Fitting a nanobody to a MarR family regulator

A protein surface that mixes greasy patches with charged groups poses an awkward chemical problem. A binder has to cover the nonpolar parts closely without stranding a charge or a hydrogen-bonding group away from water. The site considered here, on a MarR family transcriptional regulator from Alphaproteobacteria, was such a surface, built from helices and short loops in which valine, isoleucine and proline lay among acidic and basic side chains.

The target sequence: MDNDKNNQPSKLNDPTLFTFFNEIGIIDQLARTAFERVLPKGLTVPQFSVLNHFVRLGGPRTPAQLANSFQVSRATMTNTLKRLDDAGFIVAERDPNDGRSKKIDITQSGRDIREVAVGSLMPLLAEMSTRFDLSAIATLIPTLQAVRIELDNSRELAGEVAARQKDQ

The starting binder, a nanobody (VHH) of 120 residues: QVQLVETGGGLVQAGGSLRLSCAASGNISSITHIGWFRQAPGKQRELVAAILNGRNPYYADSVKGRFTISRDNTKGSVYLQMNSLKPEDTAVYYCAAVTFTSDGQVYMYWGRGTQVTVSS

Backbone model:
Amino acid sequence: MDNDKNNQPSKLNDPTLFTFFNEIGIIDQLARTAFERVLPKGLTVPQFSVLNHFVRLGGPRTPAQLANSFQVSRATMTNTLKRLDDAGFIVAERDPNDGRSKKIDITQSGRDIREVAVGSLMPLLAEMSTRFDLSAIATLIPTLQAVRIELDNSRELAGEVAARQKDQ
Amino acid sequence: QVQLVETGGGLVQAGGSLRLSCAASGNISSITHIGWFRQAPGKQRELVAAILNGRNPYYADSVKGRFTISRDNTKGSVYLQMNSLKPEDTAVYYCAAVTFTSDGQVYMYWGRGTQVTVSS
């Protein structure tokens, strides 16, 4: 019987964490599918998310910074950025202080397509708001943020647990 | 490619009306969204109204109830009826189209713009 050494008993008398992560995964997939049906054709959720990041938080950013912010591989982010660049929604310029790095920023066209995308989402979100208990959802947001922060701070946890098990 | 040409701008007194027209030509079958942006001097460009093919229009909150966008699907033309105009509506109005083509990419195309001036 595993007892977390001396001070942390297991509390798996119901499947709370499993159910929580499973529901989040299903909700995420359903939301992405719904959003991509109404977003401008050819604009994916990852592309929209990058544009939205720049509108909300500003730029410039490097591809490495963006990949880290979105928790995706550098290759995945590079592909997303290439599609945005080909469409003229972002611009990549060499960093004058580091000739090997690029600084990414949103163009005016990127801001414009992001506004179209938001406008396309509004009817869907308005319909959802008539079907959901928004007060209940609002009370969940702090808990979701706390779980996100803990997971972000503990990225190596699975590897640490696996290493302990092998040593036994 | 898509070309967009706006007409119908001008000077009007507050409370008046104008109707903007946008003629689209070229590969108009690739258009998935078409609508109007505006830009006042010193301000950022903003989306005013847009139509998805076959879907309900979008309107910015500042123009809801006053502006109506419509499209003639047979001609590819889009119209913006602007009623109850306010000095704050003074701007250059641009027709814009979002396209999706066989290369799997989304693009935006723009008209040259038409000036709308609303005097007190």
């Amino acid at each position: 019987m595993d007892n977390d050494k001396n001070n942390q008993p297991s509390k798996l008398n119901d499947p709370t964490l499993f159910t929580f992560f499973n529901e989040i995964g299903i909700i995420d997939q359903l939301a992405r599918t719904a959003f991509e049906r109404v977003l401008p054709k050819g604009l994916t959720v990852p592309q929209f998310s990058v544009l939205n990041h720049f509108v909300r938080l500003g730029g410039p950013r490097t591809p490495a910074q963006l990949a880290n912010s979105f928790q995706v591989s550098r290759a995945t982010m590079t592909n997303t950025l290439k599609r945005l660049d080909d469409a003229g929604f972002i611009v990549a310029e060499r960093d004058p202080n580091d000739g090997r790095s690029k600084k990414i920023d949103i163009t005016q066209s990127g801001r414009d397509i992001r506004e179209v995308a938001v406008g396309s989402l509004m009817p869907l979100l308005a319909e959802m708001s008539t079907r959901f208990d928004l007060s209940a959802i609002a009370t969940l947001i702090p808990t979701l943020q706390a779980v996100r922060i803990e997971l972000d701070n503990s990225r190596e946890l699975a590897g640490e647990v696996a290493a302990r098990q092998k040593d036994q | 490619q898509v070309q967009l040409v706006e007409t119908g701008g001008g000077l009007v007194q507050a409370g008046g009306s104008l109707r903007l027209s946008c003629a689209a030509s070229g590969n108009i079958s690739s258009i998935t969204h078409i609508g109007w942006f505006r830009q006042a001097p010193g301000k950022q460009r903003e989306l005013v109204a847009a139509i998805l093919n076959g879907r309900n229009p979008y309107y910015a909150d500042s123009v809801k109830g006053r502006f109506t966008i419509s499209r003639d699907n047979t001609k590819g033309s889009v119209y913006l009826q602007m009623n109850s105009l306010k000095p704050e509506d003074t701007a250059v109005y641009y027709c814009a189209a979002v396209t999706f083509t066989s290369d799997g990419q989304v693009y935006m195309y723009w008209g040259r713009g038409t000036q709308v001036t609303v005097s007190s």

Residues are numbered sequentially along each chain, not by an antibody numbering scheme. Every structure, and every verdict on whether a change helped, hurt or left binding alone, came from computation rather than measurement.

In the starting model, the nanobody's CDR3 lay across the target's Lys41 to Leu43 loop and reached Arg83, Ala87, Phe89 and Ile113. Its framework met the helix carrying Asp112, Glu115 and Val116, with binder Arg45 forming a salt bridge to Asp112. CDR1 and CDR2 contributed His33 and Tyr58. This design was the first running best, and each trial made one change to whichever design then held that place.

The first trial, Phe100Ile in CDR3, ranked worse. The phenylalanine had rested against target Lys41 and Gly42, and isoleucine touched the same residues, so the contacts alone did not explain the loss. A flat ring may have covered this stretch of loop better than a smaller, branched side chain could.

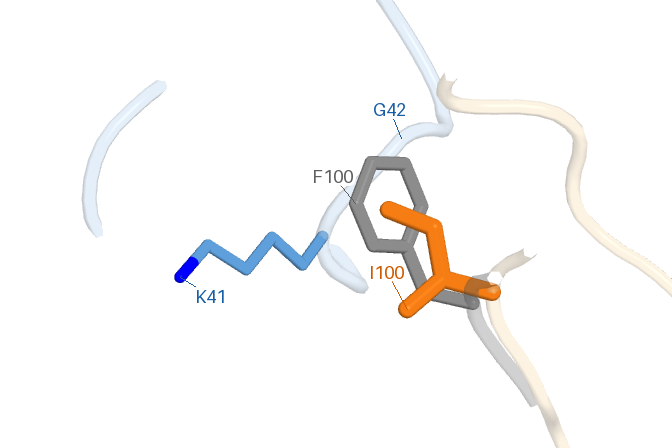
Phe100Ile beside target Lys41 and Gly42, with the old side chain in gray, the new one in orange and target residues in blue. The close-ups each come from a single predicted structure, whose polar contacts are dashed; some don't hold up in repeat predictions, and the text doesn't count them.

Met108Trp, also in CDR3, was predicted to be severely damaging. Methionine had lain against target Asp112 and Ile113, whereas the tryptophan variant could not be placed on the target with confidence. A slender, flexible chain can bend to fit against a helix, and the rigid indole probably needed more room than was available.

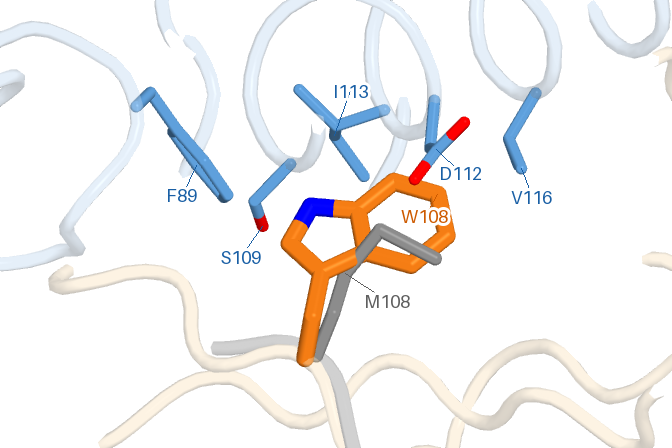
Met108Trp laid onto the earlier design's pose, with target Phe89, Ser109, Asp112, Ile113 and Val116.

With Gln105Asp, the design ranked far worse. This CDR3 glutamine had made a hydrogen bond to the backbone of target Arg83, and the variant had no reliable pose. Aspartate is shorter, cannot donate a hydrogen bond when ionized, and would have brought a negative charge near target Asp86, all plausible liabilities.

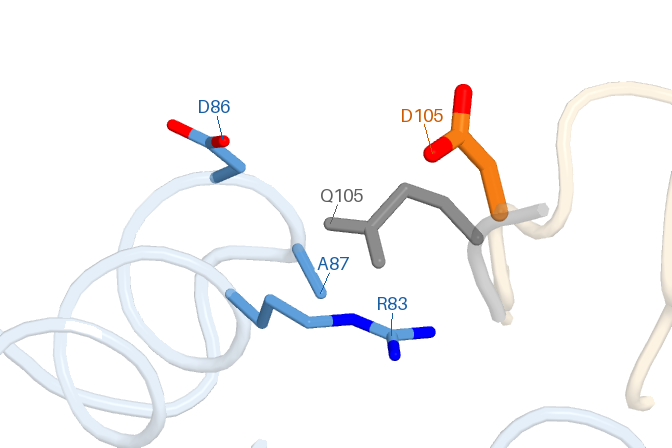
Gln105Asp with target Arg83, Asp86 and Ala87.

Asn56Asp in CDR2 was predicted to be tolerated, with about the same rank. Neither residue kept a steady contact with the target, so the added charge presumably stayed in water. The starting design remained the running best.

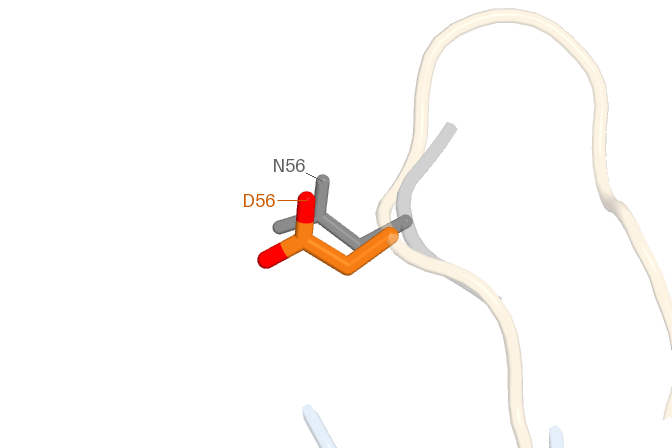
Asn56Asp, with no target residue close enough to be drawn.

The modelled interaction got much weaker with Val106His. In CDR3, the valine had nestled against target Gly42, Leu43 and Phe89, and with histidine no trustworthy pose emerged. This largely nonpolar spot seemed ill suited to a bigger ring whose nitrogens need hydrogen-bond partners.

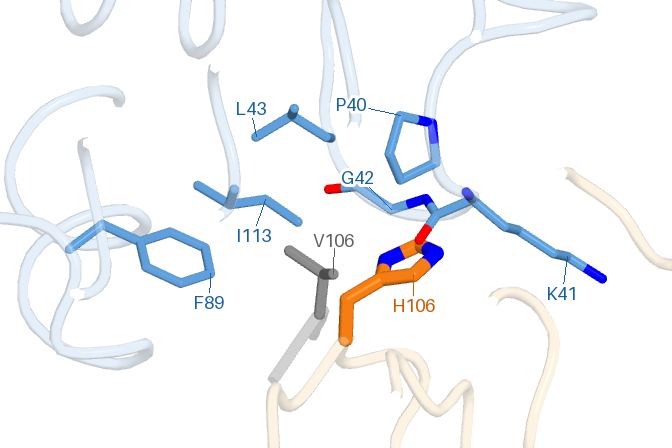
Val106His laid onto the earlier design's pose, with target Pro40, Lys41, Gly42, Leu43, Phe89 and Ile113.

Thr32Lys in CDR1 was predicted to weaken binding greatly. The threonine had only grazed target Lys41, yet its replacement left the complex without a dependable pose. Putting one lysine near another may have caused repulsion, or the change may have disturbed the loop that carried binder His33. So faint an original contact could not settle the matter.

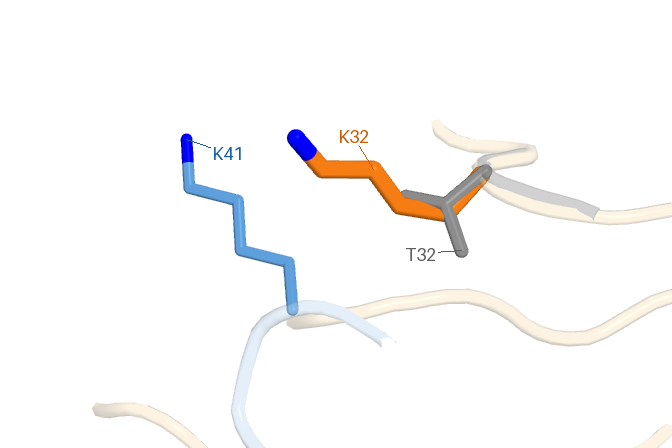
Thr32Lys laid onto the earlier design's pose, near target Lys41.

Tyr107Lys in CDR3 ranked better and became the running best. The tyrosine had leaned on target Ala87, while the lysine just brushed Asp86. Other contacts disappeared: binder Leu47 left Val116, binder Val106 left Leu43, and binder Gly104 lost its backbone hydrogen bond to Arg83. These losses did not account for an improvement. A positive charge near Asp86 might have helped, although no salt bridge was seen.

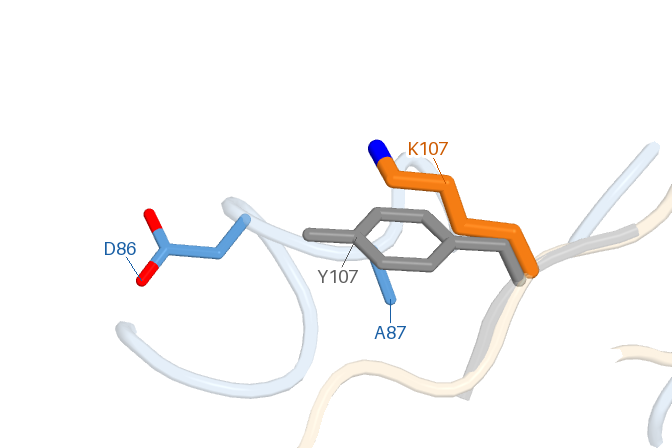
Tyr107Lys with target Asp86 and Ala87.

On the design carrying Lys107, Gln105Ser made no appreciable difference to the ranking. By now the glutamine only skimmed target Asp86 and Ala87, and serine made no lasting contact, while binder Tyr58 picked up target Met122. Since a small neutral residue was acceptable here, the earlier trouble with aspartate may have come more from charge than length, though the two were tried in different backgrounds. Gln105 was kept.

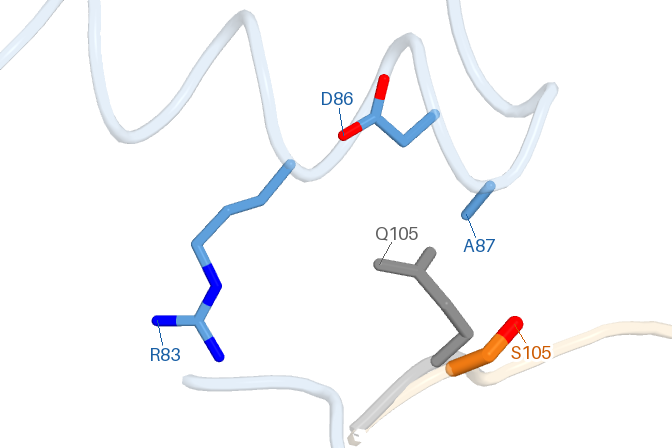
Gln105Ser with target Arg83, Asp86 and Ala87.

Next door in CDR3, Gly104Thr ranked about level with the running best. The glycine had already lost its hold on the target, and threonine made no steady contact either. The loop apparently had room for a side chain here but nothing to gain from this one, and the change was not retained.

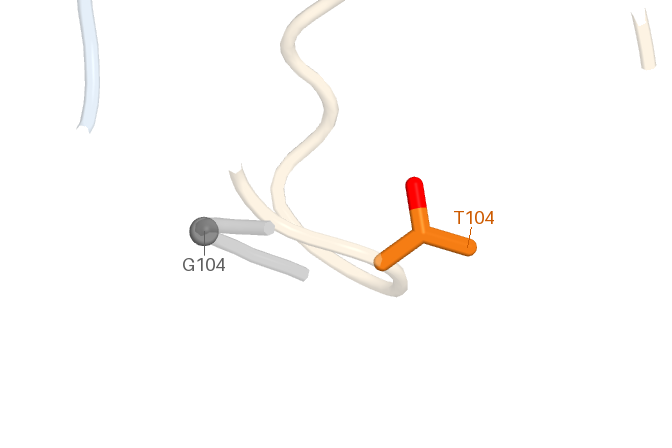
Gly104Thr, with the old binder laid onto the new pose and no target residue near enough to be drawn.

Val106Pro was predicted to strengthen binding, and it joined Lys107 in the running best. Proline sat against target Gly42 and Phe89, just as valine had. The new contacts were elsewhere, between binder Phe37 and target Glu115, binder Tyr58 and target Met122, and binder Gln105 and target Ala87. Like valine and unlike histidine, proline is compact and nonpolar. Its ring also restricts the backbone, which may have held CDR3 in a shape that let the whole nanobody settle more closely.

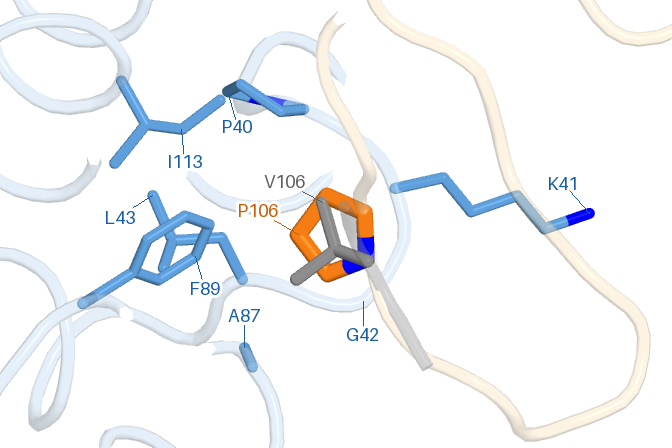
Val106Pro with target Pro40, Lys41, Gly42, Leu43, Ala87, Phe89 and Ile113.

Asn53His in CDR2 was predicted to be advantageous and was carried forward with Pro106 and Lys107. Neither asparagine nor histidine touched the target consistently, but the neighbouring binder residues Leu52 and Arg55 both came to rest on target Val38. The benefit therefore looked indirect, perhaps arising from a shift in CDR2 that brought those side chains onto a nonpolar patch.

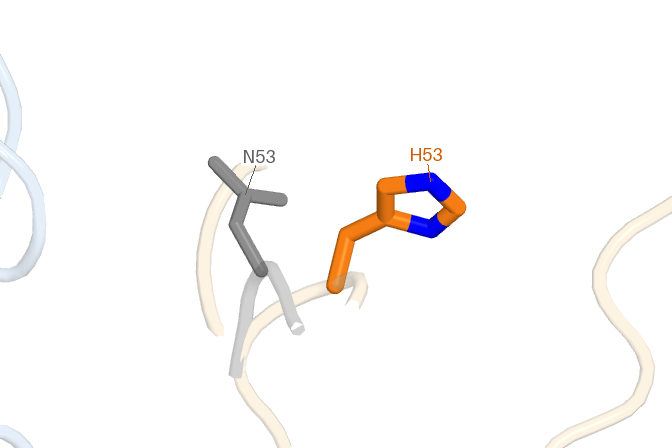
Asn53His, with no target residue within drawing distance.

The modelled interaction got weaker with His33Asn in CDR1. In the running best, the histidine hydrogen-bonded to the backbone of target Val38 and to Ser120 while lying against Pro40 and Val116. Asparagine kept only the Val116 contact. Binder Leu52 traded Val38 for Ser120, and binder Tyr58 lost target Pro123. Although asparagine can also form hydrogen bonds, it apparently lacked the reach and ring surface to serve both the target's loop and its helix. His33 stayed.

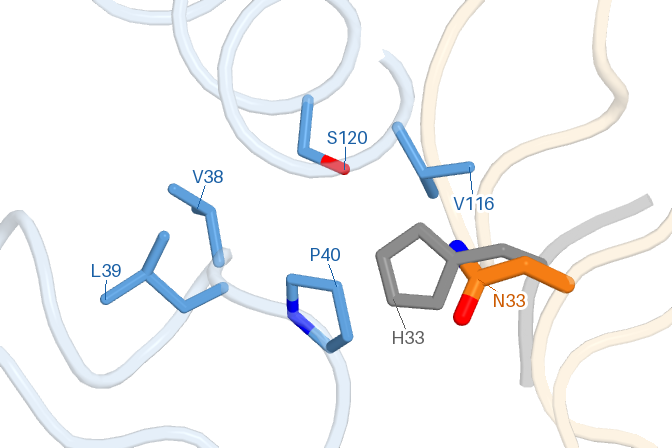
His33Asn with target Val38, Leu39, Pro40, Val116 and Ser120.

Gln105Arg left the rank essentially unchanged and was not adopted. Glutamine had touched target Ala87, and arginine kept that contact while also lying against Asp86 and forming a salt bridge with it. An exposed ion pair often gives little net return, because both charges must shed some water and a long side chain loses freedom, and that may have been the case here.

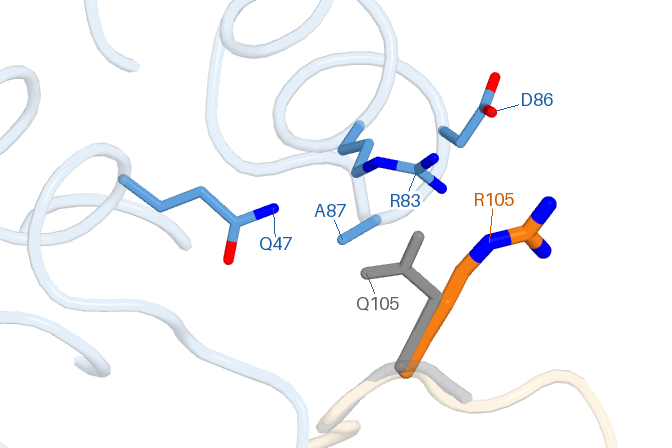
Gln105Arg with target Gln47, Arg83, Asp86 and Ala87.

Gly54Asn in CDR2 was predicted to be neutral, so the running best stood. Neither residue engaged the target steadily. Asparagine can adopt some of the backbone shapes that glycine takes in turns, which may be why the loop accepted it.

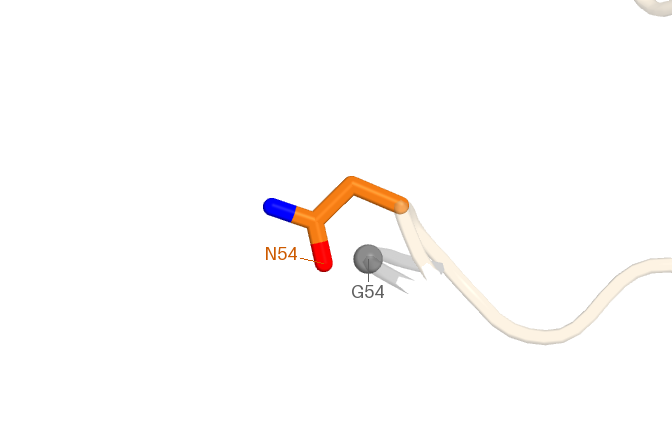
Gly54Asn, with no target residue close enough to appear.

Tyr58Met, also in CDR2, ranked worse. The tyrosine had spread across target Gly119, Met122 and Pro123, whereas methionine reached only Gly119. Binder His33 also lost its hydrogen bond to the Val38 backbone, binder Leu52 came off Val38, and binder Gln105 came off Ala87. Glycine leaves a flat opening on a helix, and a broad aromatic ring there probably helped to steady the pose as a whole.

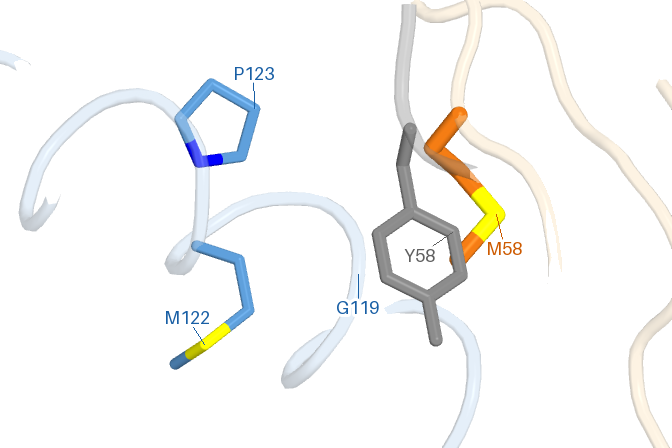
Tyr58Met with target Gly119, Met122 and Pro123.

For Arg55Phe in CDR2, predicted binding was about the same, and the arginine was retained. It had lain on target Val38 and formed a salt bridge with Glu127. Phenylalanine kept the Val38 contact and gave up the bridge. Either the ion pair was worth little, or the ring's nonpolar surface made up for it.

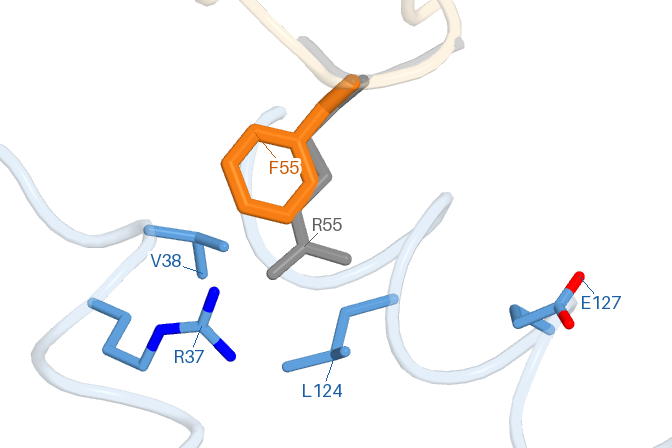
Arg55Phe with target Arg37, Val38, Leu124 and Glu127.

The best design overall carried Asn53His/Val106Pro/Tyr107Lys. It ranked far better than the start, and its interface was predicted with confidence.

Its sequence: QVQLVETGGGLVQAGGSLRLSCAASGNISSITHIGWFRQAPGKQRELVAAILHGRNPYYADSVKGRFTISRDNTKGSVYLQMNSLKPEDTAVYYCAAVTFTSDGQPKMYWGRGTQVTVSS

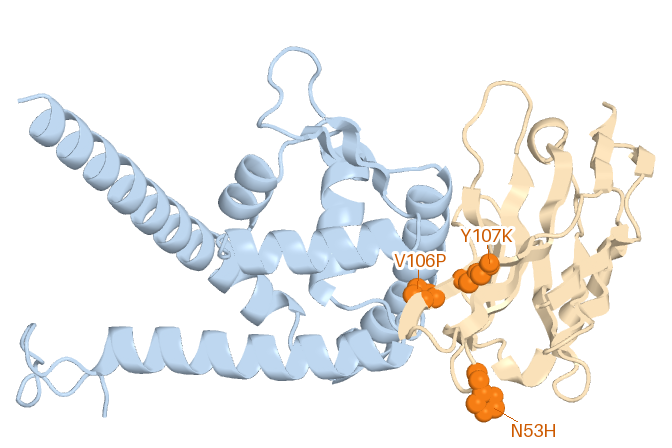
The whole final complex, with the target in pale blue, the binder in pale orange and the side chains that differ from the start as orange spheres.

For this target, the predictions favored close coverage by well-fitted side chains. On the binder, that meant histidine at 33 to link target Val38, Pro40, Val116 and Ser120, tyrosine at 58 over Gly119, Met122 and Pro123, and phenylalanine at 100 against Lys41 and Gly42. They favored a compact nonpolar residue at 106 beside Gly42 and Phe89, proline above valine, and a slender one at 108 against Asp112 and Ile113. Lysine at 107 and histidine at 53 were preferred despite little or no direct contact, the latter alongside coverage of target Val38 by binder Leu52 and Arg55. Binder Val98 and the framework residues Phe37, Arg45, Leu47 and Trp110 held the helix from Asp112 to Val116, though none was varied.

The predictions argued most strongly against large rings at binder positions 106 and 108, lysine at 32 and aspartate at 105, and also against the smaller replacements tried at 33, 58 and 100. Positions 54, 56 and 104 accepted the changes made to them, and neither adding a salt bridge at 105 nor trading one away at 55 moved the predicted binding appreciably.